The target is an ABM domain-containing protein from Sordariomycetes.

Target sequence: MASNHGISLHVTVYIDPENVSKFLEYFKPVYDKVVAEPECTFFEVYQSPEDPGTLHWVENWNQTTDWLLNVQIPKDYYKEYFAATEPMFVKPREFKVYNRLGSQYYTAK

Starting nanobody, numbered sequentially along its chain: AVQLQASGGGFVQPGGSLRLSCAASGFTFGFYIIGWFRQAPGKEREFVSAITLIAGRTYYADSVKGRFTISRDNSKNTVYLQMNSLRAEDTATYYCAAMLGGAVDDEGDYFYWGQGTQVTVSS

Predicted complex (target, then binder):
Amino acid sequence: MASNHGISLHVTVYIDPENVSKFLEYFKPVYDKVVAEPECTFFEVYQSPEDPGTLHWVENWNQTTDWLLNVQIPKDYYKEYFAATEPMFVKPREFKVYNRLGSQYYTAK
Amino acid sequence: AVQLQASGGGFVQPGGSLRLSCAASGFTFGFYIIGWFRQAPGKEREFVSAITLIAGRTYYADSVKGRFTISRDNSKNTVYLQMNSLRAEDTATYYCAAMLGGAVDDEGDYFYWGQGTQVTVSS
């Protein structure tokens, strides 16, 4: 059986490059609330060097996919972010969940 | 928990119309993408149509474009699939599904699935 070491959520969004700064203005308040959640154990945001409007981030949670979808994602503090940013997407966001394999395959220095 | 219920299937002659409904409960409806898939006996499940609930963007498989129209009523937490000019090839069990993001035509990206509703197009 797979070990229960939590999950990693990988999100990619696709935005016109001229809107990246505006996207991040809406994103930052939600980022601040998410990283304050005790269940969130890692969060980092990346930008594609080839496509400046492509942003990617990783969120690790010490919880299950069911918890993420039924407890975390429904929180009200996402509403302004989703409403303001979804119209900016040039194609649908990508939202992938992975099982974490545990500390044997995790290092941060 | 999130639940999706597909309904509105039935028997119809070629050239006829049906409207399917996908009613959702248990989540804030507005930030999901709702998709319709179908599966005929002995075939793989295939993408039909999808809608983004906030922006209202619509997507269609080439085989249904121009004949089917997807729409939403966020006040009723419901997505509709209007199926016009139905053909025998449209006979299948139709499923609605929800995701937060991904390729609209990749069933593996959808987290929640409704029961199917049967559509039969026969003379």

Every structure and every effect on binding here is computed rather than measured.

## Round 1: Leu100 and Tyr112

We begin with two replacements in the binder's CDR3 loop, Leu100 to Trp and Tyr112 to Arg. The variant ranks far lower than the starting design, which remains our incumbent. Leu100 normally rests against the target's Ile73 and Phe95 and makes a backbone hydrogen bond to Arg93, while Tyr112 touches target Leu69 and bonds to Asn70. Afterwards, the binder cannot be placed reliably. Bulk or charge may be responsible, but we cannot separate the two changes.

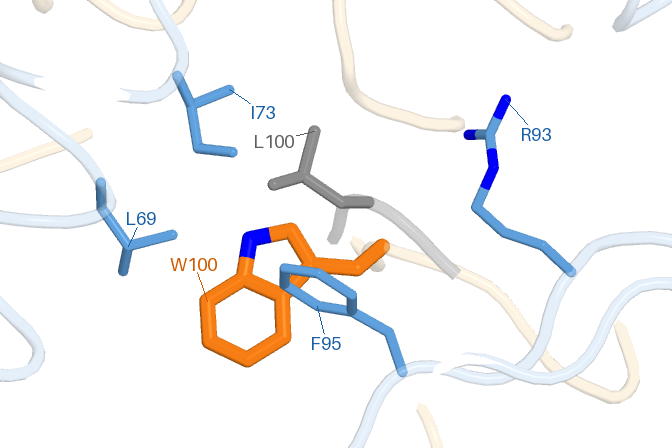
Leu100 to Trp, with the old side chain gray, the new one orange, and target Leu69, Ile73, Arg93 and Phe95 blue. Each close-up shows one of several predicted models, with close polar atoms joined by dashes; some don't hold up in repeat predictions, and the text doesn't count them.

## Round 2: Gly102

Next, in the same loop, comes Gly102 to Asn. This is a far poorer predicted binder. The glycine pairs backbone to backbone with target Arg93, whereas the variant has no dependable pose. Glycine lets two chains approach closely and adopts unusual backbone angles, so a side chain here may simply not fit.

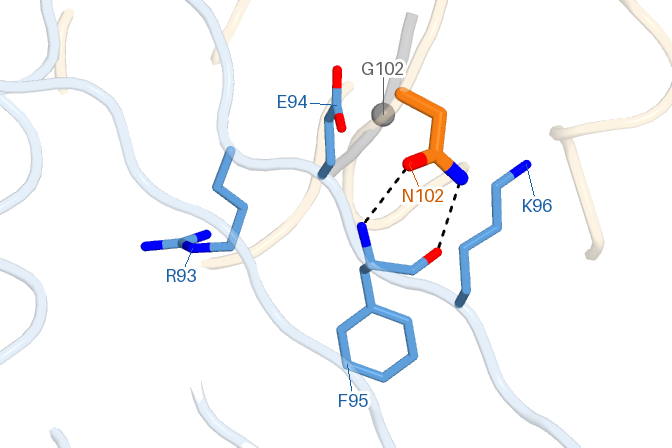
Gly102 to Asn beside target Arg93, Glu94, Phe95 and Lys96.

## Round 3: Asp109

Now take Asp109 to Glu, also in CDR3. It underperforms in silico. Both acids form a salt bridge with target Lys96. Elsewhere, binder Ala55 takes over from Ile54 in touching target Glu86, and binder Leu100 reaches target Leu69. These contacts don't readily explain the drop, though the longer side chain may cost more to hold still.

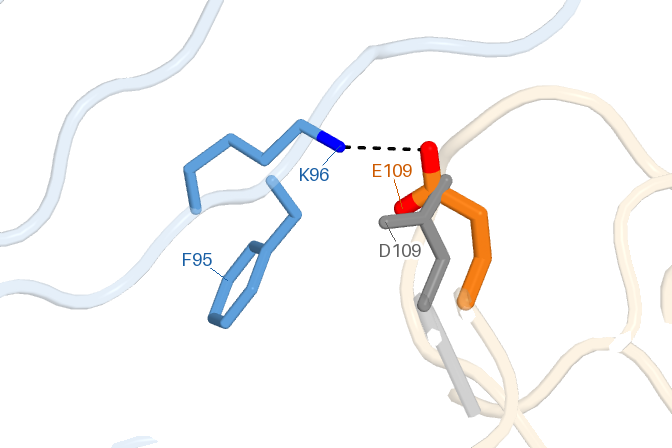
Asp109 to Glu with target Phe95 and Lys96.

## Round 4: Leu53

We move to CDR2 for Leu53 to Gly. The design ranks far higher and becomes the incumbent. The leucine has no lasting contact with the target, but the glycine makes a backbone hydrogen bond to target Glu86, and so do its neighbors Ile54 and Ala55. Binder Phe31 also gains target Tyr78, while Ile54 leaves target Phe82.

Notice that removing a side chain can add interactions. A plausible reading is that glycine lets the loop reshape so that several backbone amides face one carboxylate.

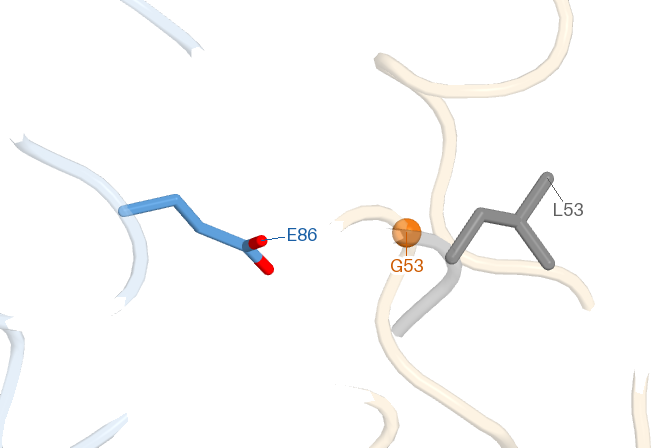
Leu53 to Gly next to target Glu86.

## Round 5: Phe31 and Phe111

With Gly53 carried forward, we have Phe31 to Trp in CDR1 and Phe111 to Trp in CDR3. The pair ranks lower. Trp31 meets the same target residues as before, Tyr78, Lys79 and Phe82. Trp111 keeps target Leu69 and Phe95 and adds Val97, but binder Tyr112 loses its hydrogen bond to target Asn70. The larger rings may disturb the fit, though neither can be singled out.

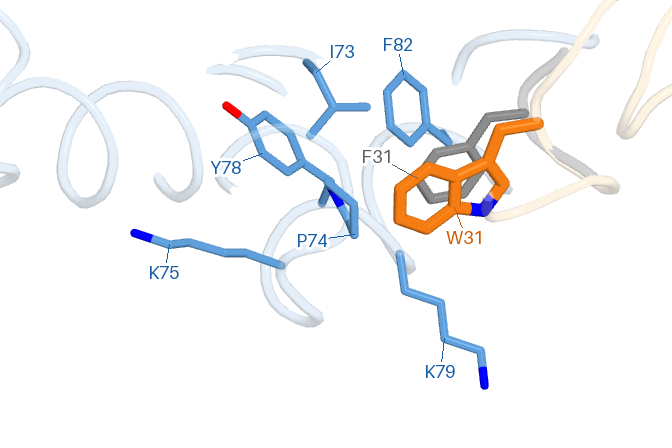
Phe31 to Trp among target residues including Ile73, Tyr78, Lys79 and Phe82.

## Round 6: Gly102 and Phe111

Here CDR3 receives Gly102 to Asn together with Phe111 to Asp. In silico, the result underperforms by a wide margin. In the incumbent, Gly102 bonds to target Arg93 and Phe111 covers target Leu69 and Phe95; the variant has no trustworthy placement. Asn102 alone had that effect earlier, so we learn little about Asp111, although burying a charge against hydrophobic residues is generally costly.

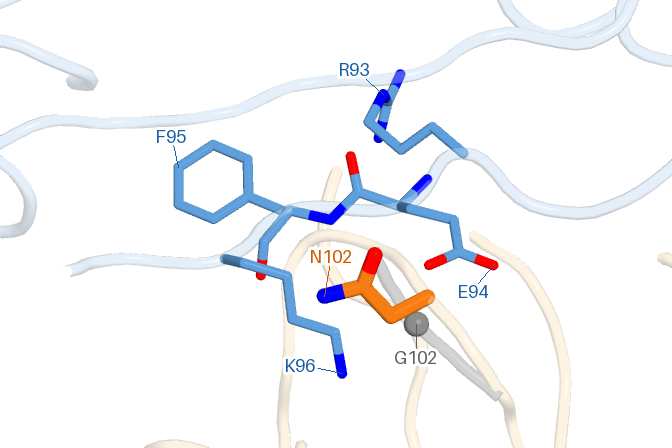
Gly102 to Asn, laid onto the earlier design's pose, beside target Arg93 through Lys96.

## Round 7: Val104

What about Val104 to Tyr, in the middle of CDR3? It gives a poorer predicted binder. The valine only grazes target Pro92, and the tyrosine finds no stable partner. Binder Tyr59 also loses its contact with that proline, which suggests that the added ring unsettles useful packing nearby.

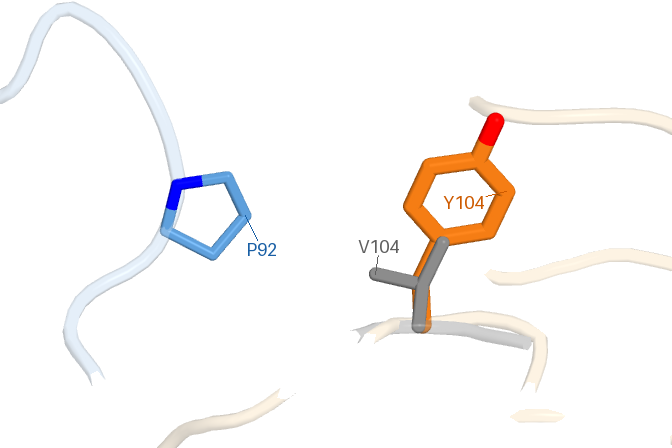
Val104 to Tyr near target Pro92.

## Round 8: Tyr59

The next replacement is Tyr59 to Leu, in CDR2, and it ranks far below the incumbent. Tyrosine lies against target Pro92, while leucine holds no consistent contact, and binder Ile54 slips off target Ala83. Aromatic faces stack well on proline rings, and the shorter leucine probably cannot stand in. That makes two rounds in which losing this pairing accompanies a drop.

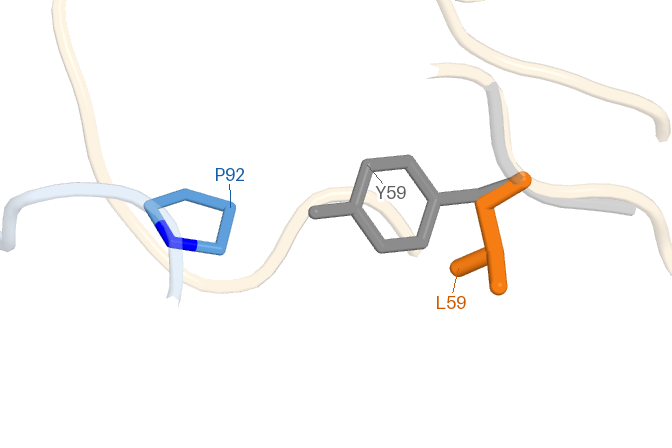
Tyr59 to Leu with target Pro92.

## Round 9: Phe31 and Phe111

Consider Phe31 to Tyr in CDR1, combined with Phe111 to Leu in CDR3. This variant outperforms the incumbent in silico, and both replacements carry forward. Tyr31 keeps target Tyr78 and Phe82 and trades Lys79 for Ile73. Leu111 retains target Leu69 but gives up Phe95. Binder Leu100 also leaves target Ile73, and binder Tyr112 loses its bond to target Asn70. With so much lost, the contacts don't account for the gain, and we can't assign it to either replacement.

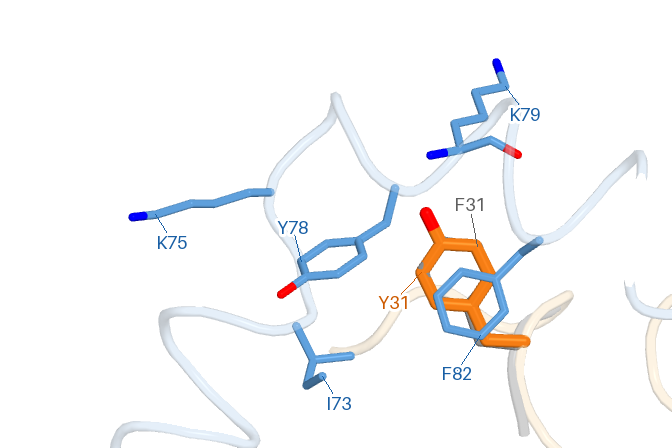
Phe31 to Tyr amid target Ile73, Lys75, Tyr78, Lys79 and Phe82.

## Round 10: Tyr31

Staying in CDR1, we look at Tyr31 to Asp. The design is a much poorer predicted binder. Tyrosine spans target Ile73, Tyr78 and Phe82, whereas aspartate reaches only Phe82. This patch is largely hydrophobic, so a short, charged side chain probably covers too little of it while paying to shed water.

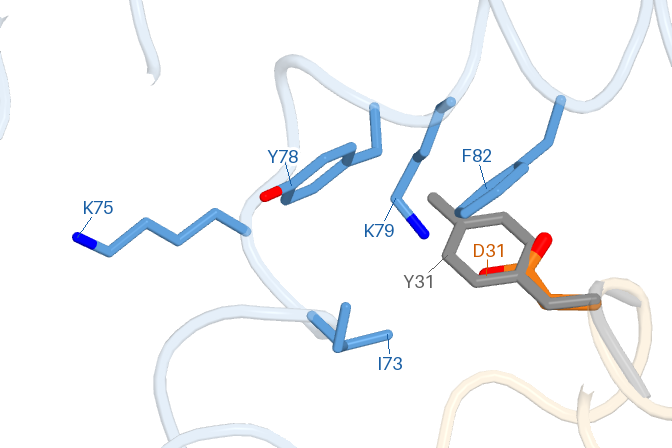
Tyr31 to Asp facing target Ile73, Lys75, Tyr78, Lys79 and Phe82.

## Round 11: Tyr31 and Leu100

This round couples Tyr31 to Asn in CDR1 with Leu100 to Phe in CDR3. Together they rank far lower. Asn31, like the aspartate, keeps only target Phe82. Phe100 touches target Ile73, Phe82, Arg93 and Phe95, but lacks the leucine's backbone hydrogen bond to Arg93. Binder Ile33 and Ile54 also lose target Pro92 and Pro87, respectively. The broader packing at position 100 apparently cannot offset these losses, though either replacement could be at fault.

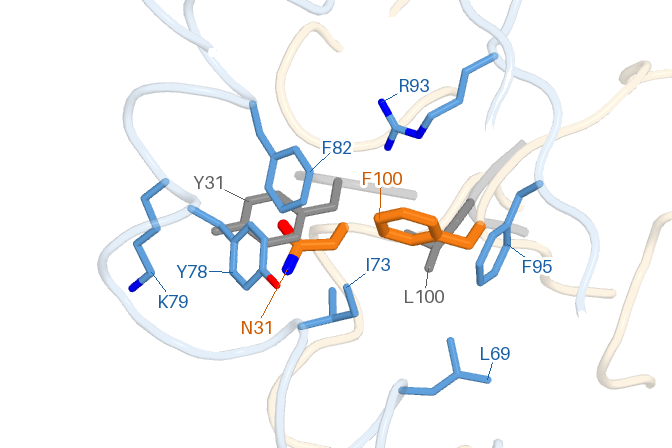
Leu100 to Phe and Tyr31 to Asn, with target residues including Ile73, Tyr78, Phe82, Arg93 and Phe95.

## Round 12: Ala55

Back in CDR2, the replacement is Ala55 to Leu. It underperforms heavily in silico. Alanine's backbone hydrogen bond to target Glu86 gives way to leucine packing against Glu86 and Pro87. Binder Leu100 regains target Ile73, but binder Ile33 and Ile54 again lose their proline contacts. The extra bulk seems to push the loop out of its close fit.

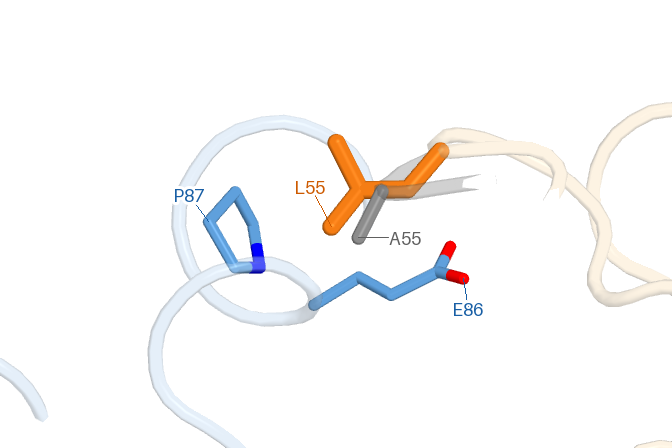
Ala55 to Leu beside target Glu86 and Pro87.

## Round 13: Gly30

Now comes Gly30 to Ser, in CDR1. This is a better predicted binder, and it takes over as the incumbent. Neither residue makes a persistent contact with the target, so the interface offers no direct explanation. Serine is less flexible than glycine and might steady the loop that carries Tyr31, but that is conjecture.

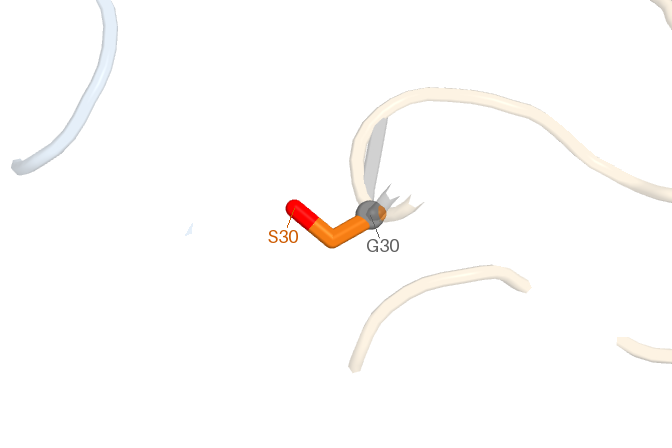
Gly30 to Ser, with no target residue near enough to be drawn.

## Round 14: Ile54

With Ser30 in place, we turn to Ile54 to Asp in CDR2. The variant ranks much lower. Isoleucine nestles against target Ala83, Glu86 and Pro87. Aspartate keeps Ala83 and the backbone hydrogen bond to Glu86, but loses the other packing and puts a negative charge beside that glutamate. Repulsion and lost packing probably both contribute, even though binder Leu100 picks up target Ile73.

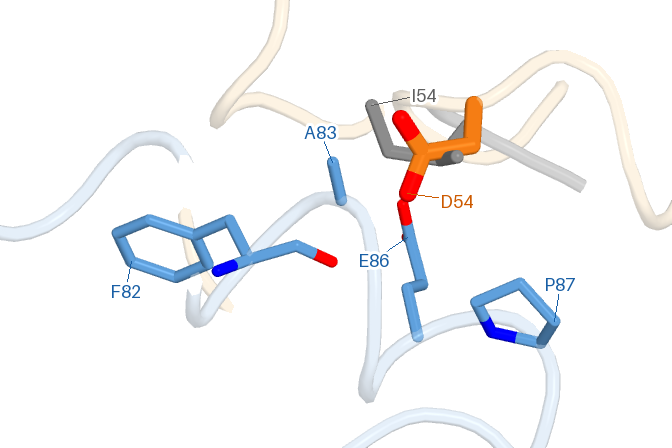
Ile54 to Asp with target Phe82, Ala83, Glu86 and Pro87.

## Round 15: Tyr31 and Asp109

Here we pair Tyr31 to Leu in CDR1 with Asp109 to Gln in CDR3. We get a far poorer predicted binder. In this incumbent, Tyr31 contacts target Ile73, Tyr78, Lys79 and Phe82 and hydrogen-bonds to the Lys79 backbone. Leucine retains just Phe82, which suggests that being hydrophobic is not enough to span the patch. Neutral Gln109 loses the salt bridge to target Lys96, and binder Ile54 leaves target Pro87. We can't tell how the cost divides between the replacements.

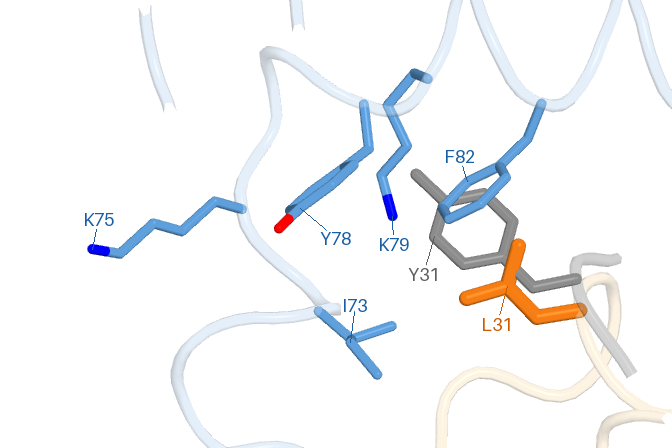
Tyr31 to Leu among target Ile73, Lys75, Tyr78, Lys79 and Phe82.

## Round 16: Arg57

In CDR2, take Arg57 to Trp. It ranks lower, so the incumbent stands. Arginine hydrogen-bonds to the backbone of target Pro87 and Phe89, while tryptophan instead leans on Phe89 and Val90. Exposed backbone carbonyls are probably better served by arginine's flexible reach and multiple donors than by a broad ring.

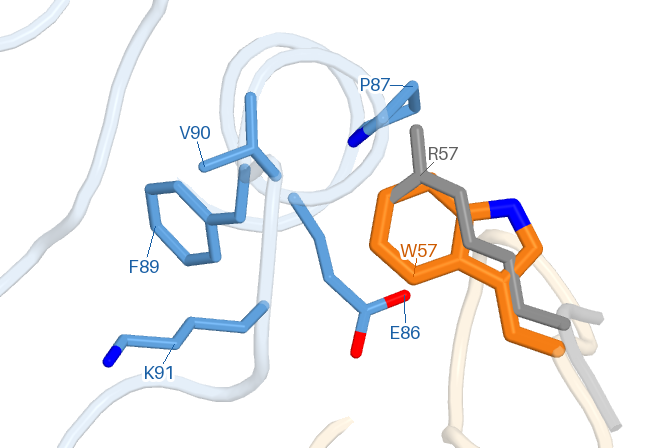
Arg57 to Trp alongside target Glu86, Pro87, Phe89, Val90 and Lys91.

## What the predictions favor

The best design overall comes from round 13. It carries Gly30 to Ser, Phe31 to Tyr, Leu53 to Gly and Phe111 to Leu, and it is a far better predicted binder than the starting nanobody.

Its sequence: AVQLQASGGGFVQPGGSLRLSCAASGFTFSYYIIGWFRQAPGKEREFVSAITGIAGRTYYADSVKGRFTISRDNSKNTVYLQMNSLRAEDTATYYCAAMLGGAVDDEGDYLYWGQGTQVTVSS

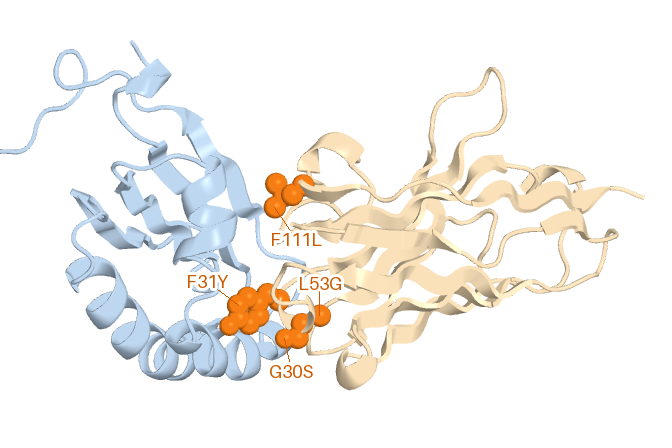
The final complex, with the target pale blue, the binder pale orange, and side chains that differ from the start as orange spheres.

So what does this target want? In CDR2, the predictions favor a loop that presents its backbone to target Glu86, with glycine at 53, a hydrophobic isoleucine at 54 and a small alanine at 55. Binder Thr52 also bonds to that glutamate. Nearby, they favor Arg57 as a donor to the target backbone and an aromatic Tyr59 against target Pro92.

In CDR1, they favor tyrosine at 31, spread across target Ile73, Tyr78, Lys79 and Phe82, with serine beside it at 30. In CDR3, they favor Leu100 and Gly102 for backbone bonds to target Arg93, and the short acid Asp109 opposite target Lys96. Leucine at 111 is accommodated against target Leu69, though it is never tested alone.

The predictions argue against short polar residues at binder position 31, a negative charge at 54, added bulk at 55, 102 or 104, and loss of the ring at 59. More generally, they disfavor giving up a hydrogen bond to gain packing from a bigger side chain.